# Fitting a minibinder to Salinisphaera DsbA/DsbL

This site mixes aromatic and aliphatic side chains with arginines, glutamines and exposed backbone. A binder has to cover the greasy surface while giving the polar groups partners to replace the water they lose. The target is the thiol:disulfide interchange protein DsbA/DsbL from an unclassified Salinisphaera, and the binder is a helical miniprotein of 65 residues. All structures and binding effects here are computed, and none is measured at the bench.

Target sequence: MARFPRRPARSGHLATVLATALVVLGLPLTGHAEPAGFQPGVHFRALDPPVATRSGDHIEVLDFFAYSCRHCYIFEPILAQWALRLPDDVVLRRVPLTTGPGGDLHVRLFYTAEALGVIDRLHTNIFEAVLRQGRPLQTRADIRAFLVEHGVDGDDFDRVFDSPAIDKRINAAFLISQGYGVRTTPTMGVDGHYFADPVPARTYQRFLQVIDFLVQRRRDAGS

Starting binder: DEDFTPEELFEMLKEFIEYFKENVDDDEALEYFEEQKEEVDKDDPEAIENIIAEVVAFLEFFSNR

Co-folded model of the target and the binder:
């Protein structure tokens, strides 16, 4: 468990200690929920034909998102916590979509930050800029300024952002999203065989239980 | 045998959301959690626990930034 923020709350430390103690006393945050009756056509859909994966022997889980997507922003911390517990045979990859205002430049921002090795650090900062800080990041100049503010060398940005290598990644992301038939965000794809969105599960925690169920189904199919 | 009742879980959910409100400057996330609290079936402990887990994940994520 990561520590709570350092700043003292205006309410007393007792509420903070009680909240932390309740977590430590084992609320079933990671419990083995009984396998609910997750139903095809309700909680998930099968792909026919399947989409090829790019993760070798690993079970590939895709997170389809957009930086303008409020639900994706809320989902990200919950997904990140889930990802810390992934088995060795599962890989999570993020796939940005061009949907929403400035989406094509947001996709290019994502792959530029990935190519420069800073996406894991900045992914949430990009969400916050777009959704909370009034920085839509819809021009090259704004994206450059944002990345430079966060420690990216401006010359490295200039070399990478406009490069054909980024065009190729953008095209691959589009083709993958089309193959899964993604229409909403967040949506998760599983091993080229399934996709699901969080609405039928009602919470993101239960949505990730649907994903766990689908991962196990793929694992069983490979044995 | 020491499981929390749905009423106790809902009170804890309110406490976690109040802590969030006082310590995290994120109106988008707060609005989402308030809506989840308003919509949850108060007699369904699993549903309440899932929202608590989401708030905790968000709090944990924020403290690592």
């Amino acid at each position: 468990m990561a520590r709570f923020p350092r700043r003292p709350a205006r309410s007393g430390h007792l509420a903070t200690v009680l909240a932390t103690a309740l977590v430590v006393l084992g609320l079933p945050l990671t419990g083995h929920a009984e396998p609910a009756g997750f139903q095809p056509g309700v909680h998930f859909r099968a792909l026919d034909p399947p989409v090829a994966t790019r993760s070798g022997d690993h079970i590939e889980v895709l997170d389809f998102f957009a930086y303008s997507c409020r639900h994706c922003y809320i989902f990200e911390p919950i997904l990140a916590q889930w990802a810390l517990r992934l088995p060795d045979d599962v890989v999570l990859r993020r796939v940005p979509l061009t949907t929403g205002p400035g989406g094509d430049l947001h996709v290019r921002l994502f792959y530029t930050a990935e190519a420069l090795g800073v996406i894991d650090r900045l992914h949430t900062n990009i969400f916050e800029a777009v959704l909370r800080q009034g920085r839509p990041l819809q021009t090259r100049a704004d994206i450059r300024a944002f990345l430079v503010e966060h420690g990216v060398d401006g010359d490295d940005f200039d070399r990478v952002f406009d490069s054909p290598a980024i065009d190729k990644r953008i095209n691959a992301a589009f083709l993958i999203s089309q193959g899964y038939g993604v229409r909403t965000t967040p949506t998760m794809g599983v091993d080229g065989h399934y996709f699901a969105d969080p609405v039928p599960a009602r919470t993101y925690q239960r949505f990730l239980q649907v994903i766990d169920f689908l991962v196990q189904r793929r694992r069983d199919a490979g044995s | 045998d020491e499981d929390f009742t749905p009423e106790e879980l809902f009170e804890m959910l309110k406490e976690f959301i109040e802590y969030f409100k006082e310590n995290v400057d994120d109106d988008e996330a707060l609005e989402y959690f308030e809506e989840q609290k308003e919509e949850v079936d108060k007699d369904d402990p699993e549903a309440i626990e899932n929202i608590i887990a989401e708030v905790v994940a968000f709090l944990e994520f924020f403290s690592n930034r």

The binder's third helix makes most of the starting interface, lying across the target around Ile74, Pro77, Ile78 and Gln205. Its second helix and the preceding loop reach target Arg70, Tyr73 and Arg132. Each step is made on, and compared with, the best design so far, called the reference.

## 1. Tyr32 to Trp and Arg65 to Tyr

Binder Tyr32, in the second helix, rests against target Ile74 and Tyr204. The binder's terminal Arg65 touches target Thr124 and forms a salt bridge with Glu128. Given both swaps, the variant is expected to fall short of the reference in binding the target.

No reliable pose emerges. The indole may be too bulky, or the lost charge may matter, but the two cannot be separated.

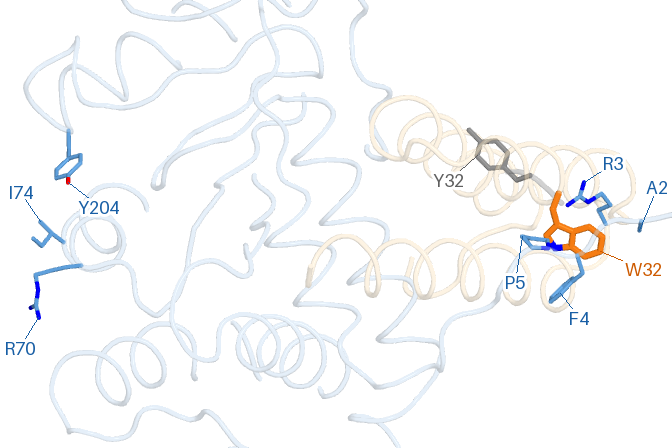
Binder Tyr32 to Trp, with the old side chain in gray, the new one in orange, and target residues including Ile74 and Tyr204 in blue. Throughout, dashed lines are the polar contacts of just the one model drawn; the text goes by what most predictions agree on, which may be fewer bonds.

## 2. Ala53 to Lys

Binder Ala53 sits in the third helix against target Gln205. Lysine here is predicted to leave binding about as it is.

It still meets Gln205, while the pose shifts, bringing binder Ser63 to target Leu14 and taking binder Ala57 off target Gln81. There seems to be room for a long side chain, but the swap is not kept.

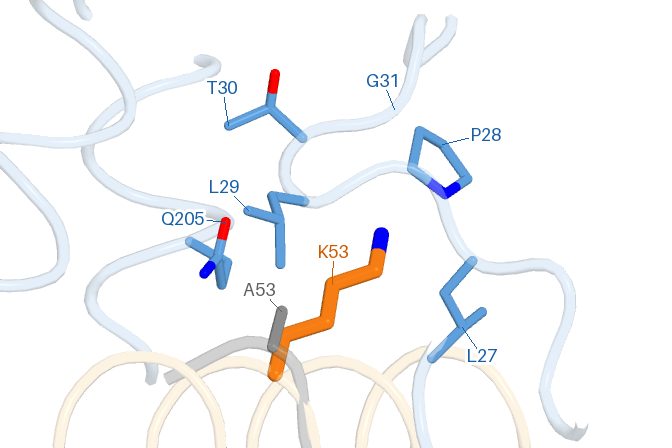
Binder Ala53 to Lys, with target Gln205 and the stretch from Leu27 to Gly31.

## 3. Val56 to Glu

Binder Val56, in the third helix, has no steady partner on the target. With glutamate, the modelled grip is hardly tighter or looser than before.

Glu56 pairs with target Arg7 in a shifted pose, and the binder picks up packing on target Pro5 and Pro8. However, binder Phe58 leaves target Pro77, and contacts to target Gln81 are lost. The gains and losses plausibly cancel, and the reference stands.

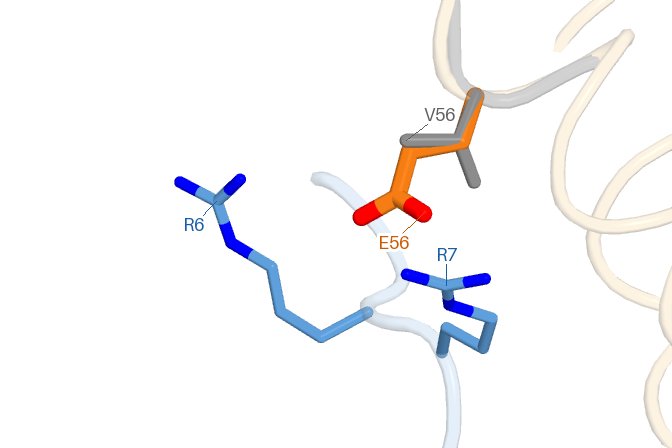
Binder Val56 to Glu near target Arg6 and Arg7, with the old binder laid onto the new pose.

## 4. Glu31 to Trp and Phe58 to Leu

Binder Glu31, in the second helix, makes no lasting contact, whereas Phe58, in the third, lies on target Tyr73, Ile74 and Pro77. On the prediction, this variant may well bind less tightly than the reference.

It cannot be placed with confidence. Leucine probably covers that hydrophobic patch less well than a ring does, though the tryptophan could share the blame.

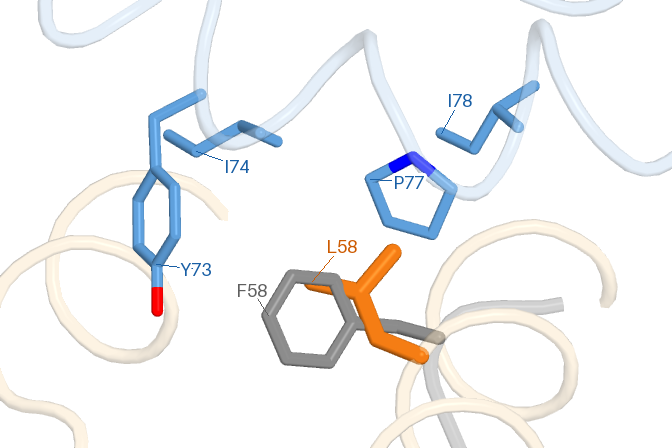
Binder Phe58 to Leu, with target Tyr73, Ile74, Pro77 and Ile78.

## 5. Val56 to Ile and Phe61 to Met

Both swaps fall in the binder's third helix, where Val56 lacks a steady contact and Phe61 covers target Pro77 and Thr124. With the pair, the variant is expected to bind less well than the reference.

The pose is too uncertain to read. Since position 56 tolerates glutamate, trading a flat ring for flexible methionine is the likelier cause, although neither swap is tested alone.

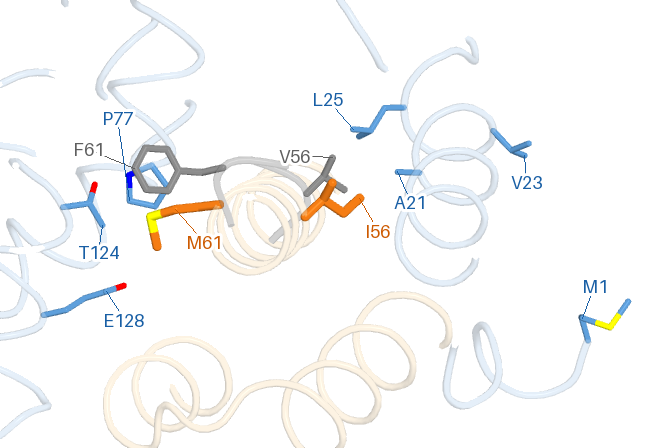
Binder Phe61 to Met and Val56 to Ile, with target residues including Leu25, Pro77 and Thr124.

## 6. Ala47 to Glu and Ala53 to Leu

In the binder's third helix, Ala47 has no regular partner and Ala53 touches target Gln205. Together, these swaps are predicted to strengthen binding greatly, and the variant becomes the reference.

Glu47 lies along target Arg202 and forms a salt bridge with it, while binder Glu39 gains a backbone hydrogen bond to the same arginine. Leu53 stays on target Gln205, and binder Ala57 loses target Gln81. Engaging Arg202 is an attractive explanation, but leucine's larger surface may contribute too.

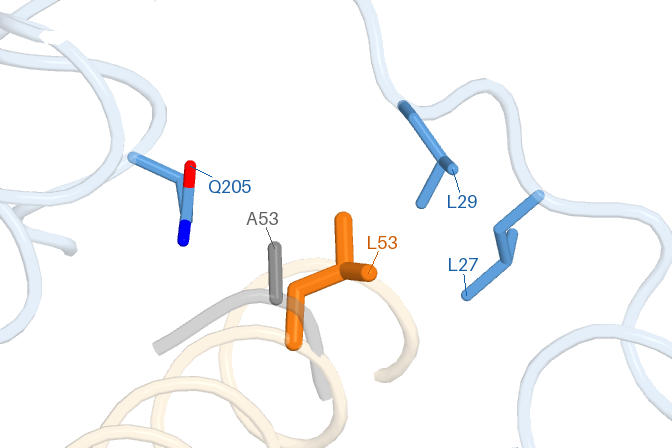
Binder Ala53 to Leu, with target Leu27, Leu29 and Gln205.

## 7. Glu8 to Ile and Glu60 to Ala

In the new reference, binder Glu8, in the first helix, touches target Phe4. Binder Glu60, in the third, rests on target Leu18 and hydrogen-bonds to Gln81. The variant's computed grip is about the same as before.

The pose moves, and neither new residue holds a contact. Both glutamates therefore look dispensable, but the swaps are not carried forward.

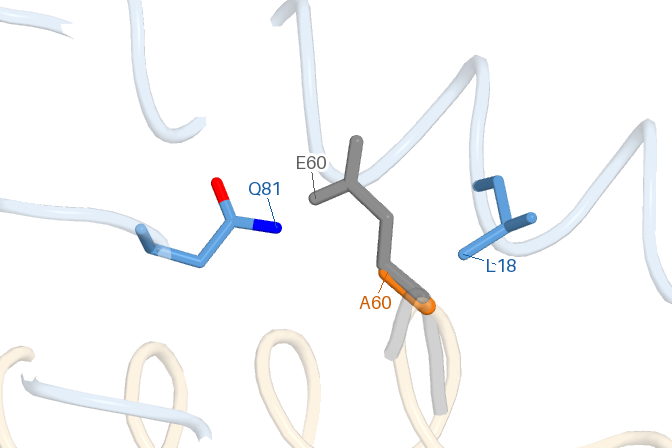
Binder Glu60 to Ala, with target Leu18 and Gln81.

## 8. Glu35 to Trp and Asn50 to Thr

Binder Glu35, in the second helix, forms a salt bridge with target Arg70. Binder Asn50, in the third, sits against target Thr203 and Gln205 and hydrogen-bonds to the former. This variant is predicted to bind far less tightly than the reference.

Trp35 finds no stable partner, and Thr50 keeps the packing without the hydrogen bond. Packing also lapses between binder Asp26 and target Tyr73, and between binder Ala57 and target Ile78. The lost salt bridge could be responsible, as could placing a beta-branched residue in a helix.

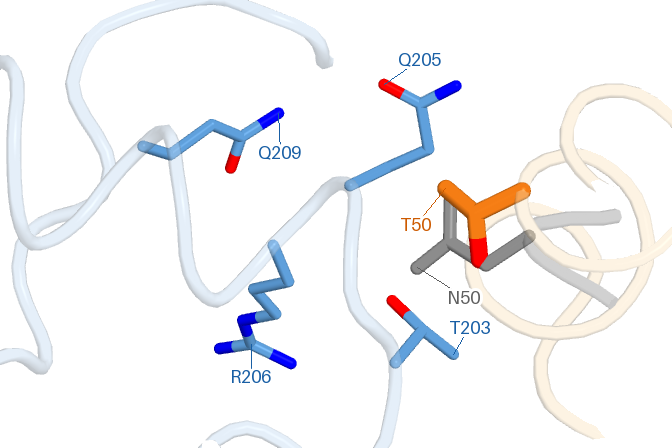
Binder Asn50 to Thr, with target Thr203, Gln205, Arg206 and Gln209.

## 9. Asp25 to Val and Glu60 to Ala

Binder Asp25, in the loop before the second helix, makes a backbone hydrogen bond to target Arg132, while binder Glu60 meets target Leu18 and Gln81. Given these swaps, the variant is expected to roughly equal the reference, which stays.

Val25 retains the bond, as suits an interaction made through the backbone. Ala60 only grazes Gln81, again suggesting that the glutamate adds little.

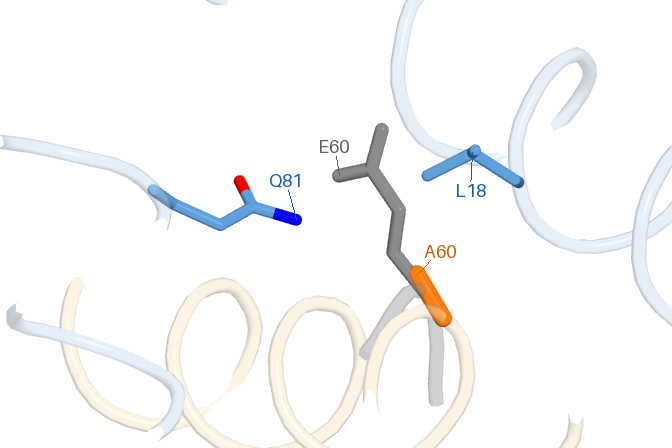
Binder Glu60 to Ala beside target Leu18 and Gln81.

## 10. Glu18 to Tyr and Asp26 to Leu

Binder Glu18, in the first helix, just brushes target Arg10. The binder's loop residue Asp26 nestles against target Tyr73 and Arg132, with a hydrogen bond to one and a salt bridge to the other. The two swaps sharply weaken predicted binding.

Neither new side chain settles on the target. The pose shifts, adding some contacts but breaking hydrogen bonds from binder Asp25 and Gln36 to target Arg132 and Arg202, respectively. Losing the polar group at position 26 seems the likelier cause, since Glu18 has so little contact to lose.

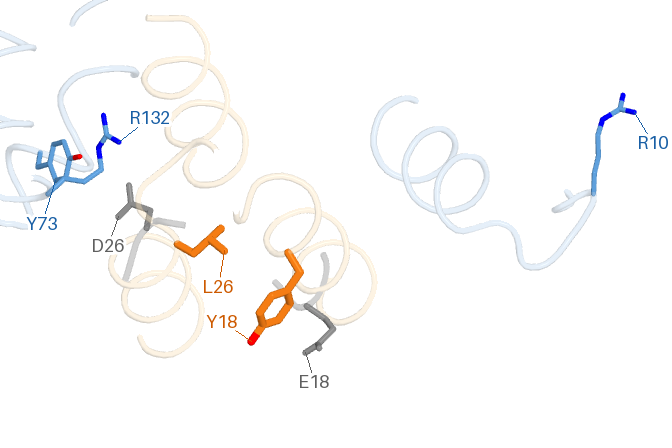
Binder Asp26 to Leu and Glu18 to Tyr, with target Arg10, Tyr73 and Arg132.

## 11. Glu47 to Trp and Glu54 to Met

Binder Glu47 pairs with target Arg202. Two turns along, Glu54 lies against target Ile78, Tyr204 and Gln205 and hydrogen-bonds to the backbone of the last two. The variant's modelled grip is much looser than before.

There is no trustworthy pose to inspect. Tryptophan cannot form the salt bridge, and methionine is a poor acceptor for backbone amides, so either loss could account for the drop.

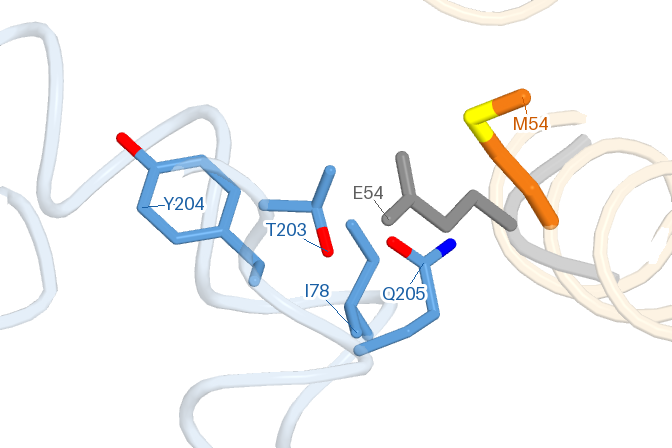
Binder Glu54 to Met, with target Ile78, Thr203, Tyr204 and Gln205.

## 12. Asn50 to Leu and Glu60 to Leu

Besides their packing, binder Asn50 and Glu60 hydrogen-bond to target Thr203 and Gln81, respectively. As modelled, the double leucine variant may well bind as tightly as the reference, and it is not kept.

Leu50 leans on target Gln205 and Arg206, and Leu60 on target Gln81, while binder Glu47 loses its packing against target Arg202. The Asn50 hydrogen bond appears replaceable, so its loss alone is a poor explanation for step 8.

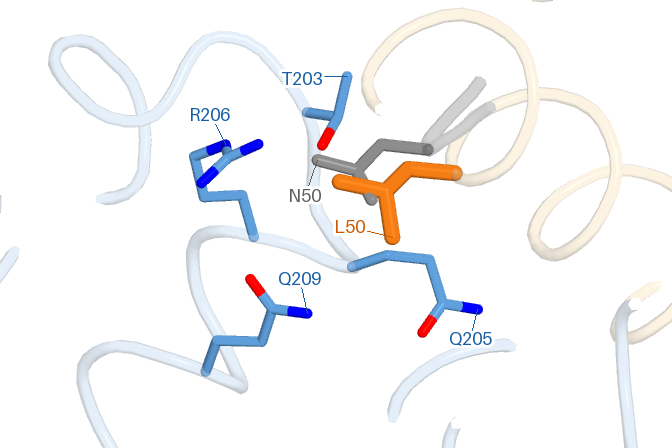
Binder Asn50 to Leu, with target Thr203, Gln205, Arg206 and Gln209.

## 13. Asp26 to Asn

Binder Asp26 hydrogen-bonds to target Tyr73 and pairs with target Arg132, and asparagine has a similar shape without the charge. Given this swap, the variant is expected to surpass the reference in binding, and takes its place.

Asn26 keeps the hydrogen bond and still lies against Arg132, without the salt bridge. Binder Phe58 gains target Ile78, while binder Glu28 loses packing on target Arg70 and binder Arg65 its bridge to target Glu128. Read with step 10, this suggests that hydrogen bonding matters more here than charge. A neutral amide might also ease repulsion in this acidic loop, though the contacts alone do not explain the gain.

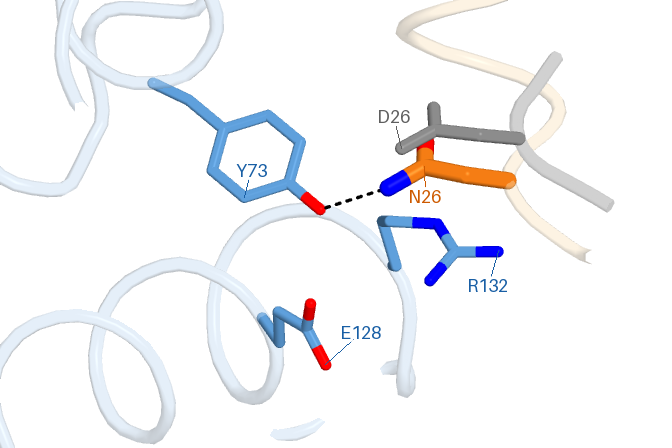
Binder Asp26 to Asn, with target Tyr73, Glu128 and Arg132.

## 14. Glu28 to Leu and Glu54 to Asp

Binder Glu28, early in the second helix, bridges to target Arg70 and touches Tyr73 and Arg132. Binder Glu54 holds the target backbone at Tyr204 and Gln205, beside Ile78. These swaps are predicted to strengthen binding, and both enter the reference.

Leu28 gives up the salt bridge but adds target Leu131 to its packing partners. Asp54 preserves the glutamate's contacts and adds a hydrogen bond to target Gln205, while binder Phe58 slips off target Ile78. Better hydrophobic cover, a better-placed carboxylate, or both may explain the gain.

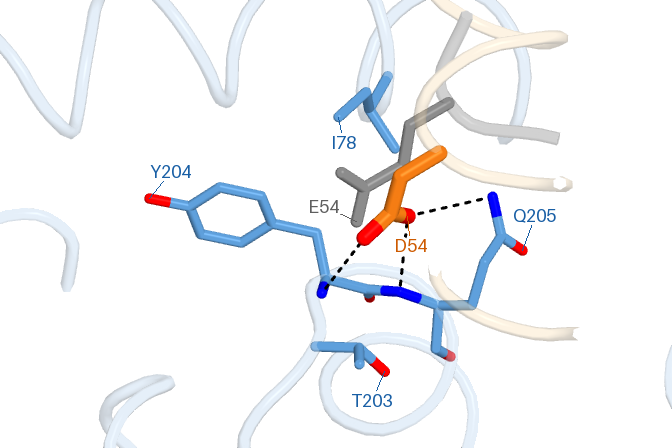
Binder Glu54 to Asp, with target Ile78, Thr203, Tyr204 and Gln205.

## 15. Asp1 to Leu

Asp1, at the binder's amino terminus, has no persistent contact. With leucine, the predicted grip is essentially unchanged, and the reference stays.

Leu1 reaches target Gly26, but a small contact from a presumably mobile chain end is likely worth little.

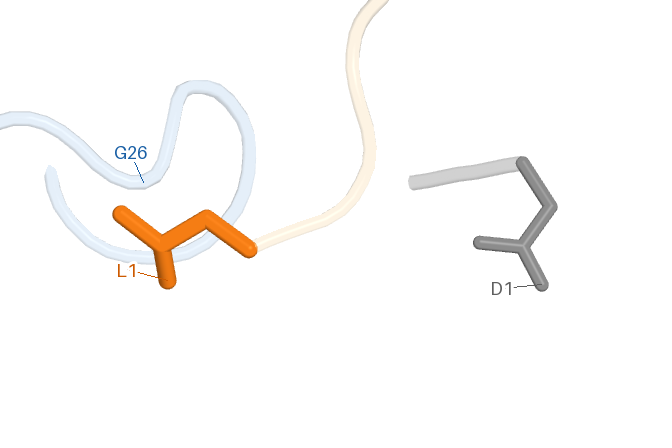
Binder Asp1 to Leu near target Gly26, with the old binder laid onto the new pose.

## 16. Glu49 to Phe and Ile51 to Ser

In the binder's third helix, Glu49 skims target Leu27 and Ile51 scarcely reaches target Thr203. By computation, this variant may well bind about as tightly as the reference, and it is not adopted.

Phe49 settles on target Pro5, and Ser51 remains marginal. In the shifted pose, the binder's first helix gains target Leu14, Val17 and Leu18 contacts but loses one to Ala21, and binder Gln36 loses its bond to the backbone of target Arg202. These changes seem to offset one another.

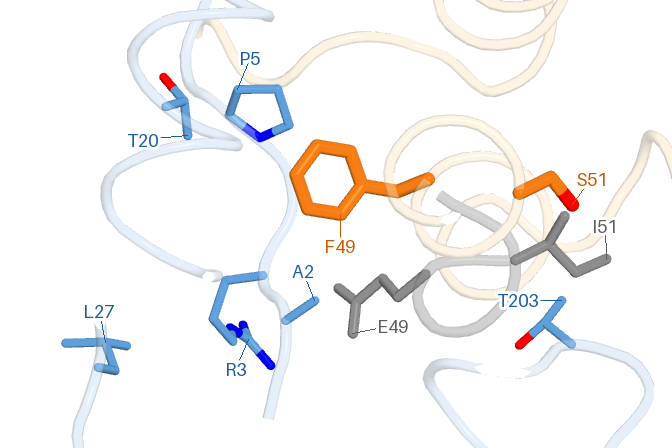
Binder Glu49 to Phe and Ile51 to Ser, with target residues including Pro5, Leu27 and Thr203.

## The resulting design

The best design comes from step 14 and is predicted to bind far better than the start, with a confidently modelled interface. It carries Asp26 to Asn, Glu28 to Leu, Ala47 to Glu, Ala53 to Leu and Glu54 to Asp.

Final binder: DEDFTPEELFEMLKEFIEYFKENVDNDLALEYFEEQKEEVDKDDPEEIENIILDVVAFLEFFSNR

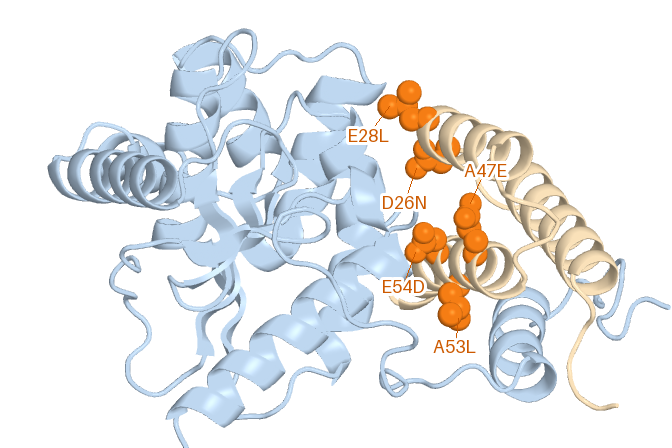
The whole final complex, with the target in pale blue, the binder in pale orange, and side chains that differ from the start as orange spheres.

## What this target wants

The predictions favor carboxylates at binder positions 47 and 54: glutamate facing target Arg202, and aspartate against the target backbone at Tyr204 and Gln205. At binder position 26 they favor a small, neutral hydrogen-bonding partner for target Tyr73, the only gain isolated by a single swap. Leucines suit binder positions 28, against target Tyr73, Leu131 and Arg132, and 53, against target Gln205, though each shares its credit with another swap.

They also favor keeping binder Tyr32, Phe58 and Phe61 over the hydrophobic surface around target Ile74 and Pro77. Binder positions 1, 25 and 60 look permissive, and added contacts with the target's amino-terminal stretch bring no clear predicted benefit.

On the evidence of paired swaps, the changes to avoid are replacing those aromatic residues, putting hydrophobic side chains at binder positions 26, 47 or 54, and combining tryptophan at 35 with threonine at 50.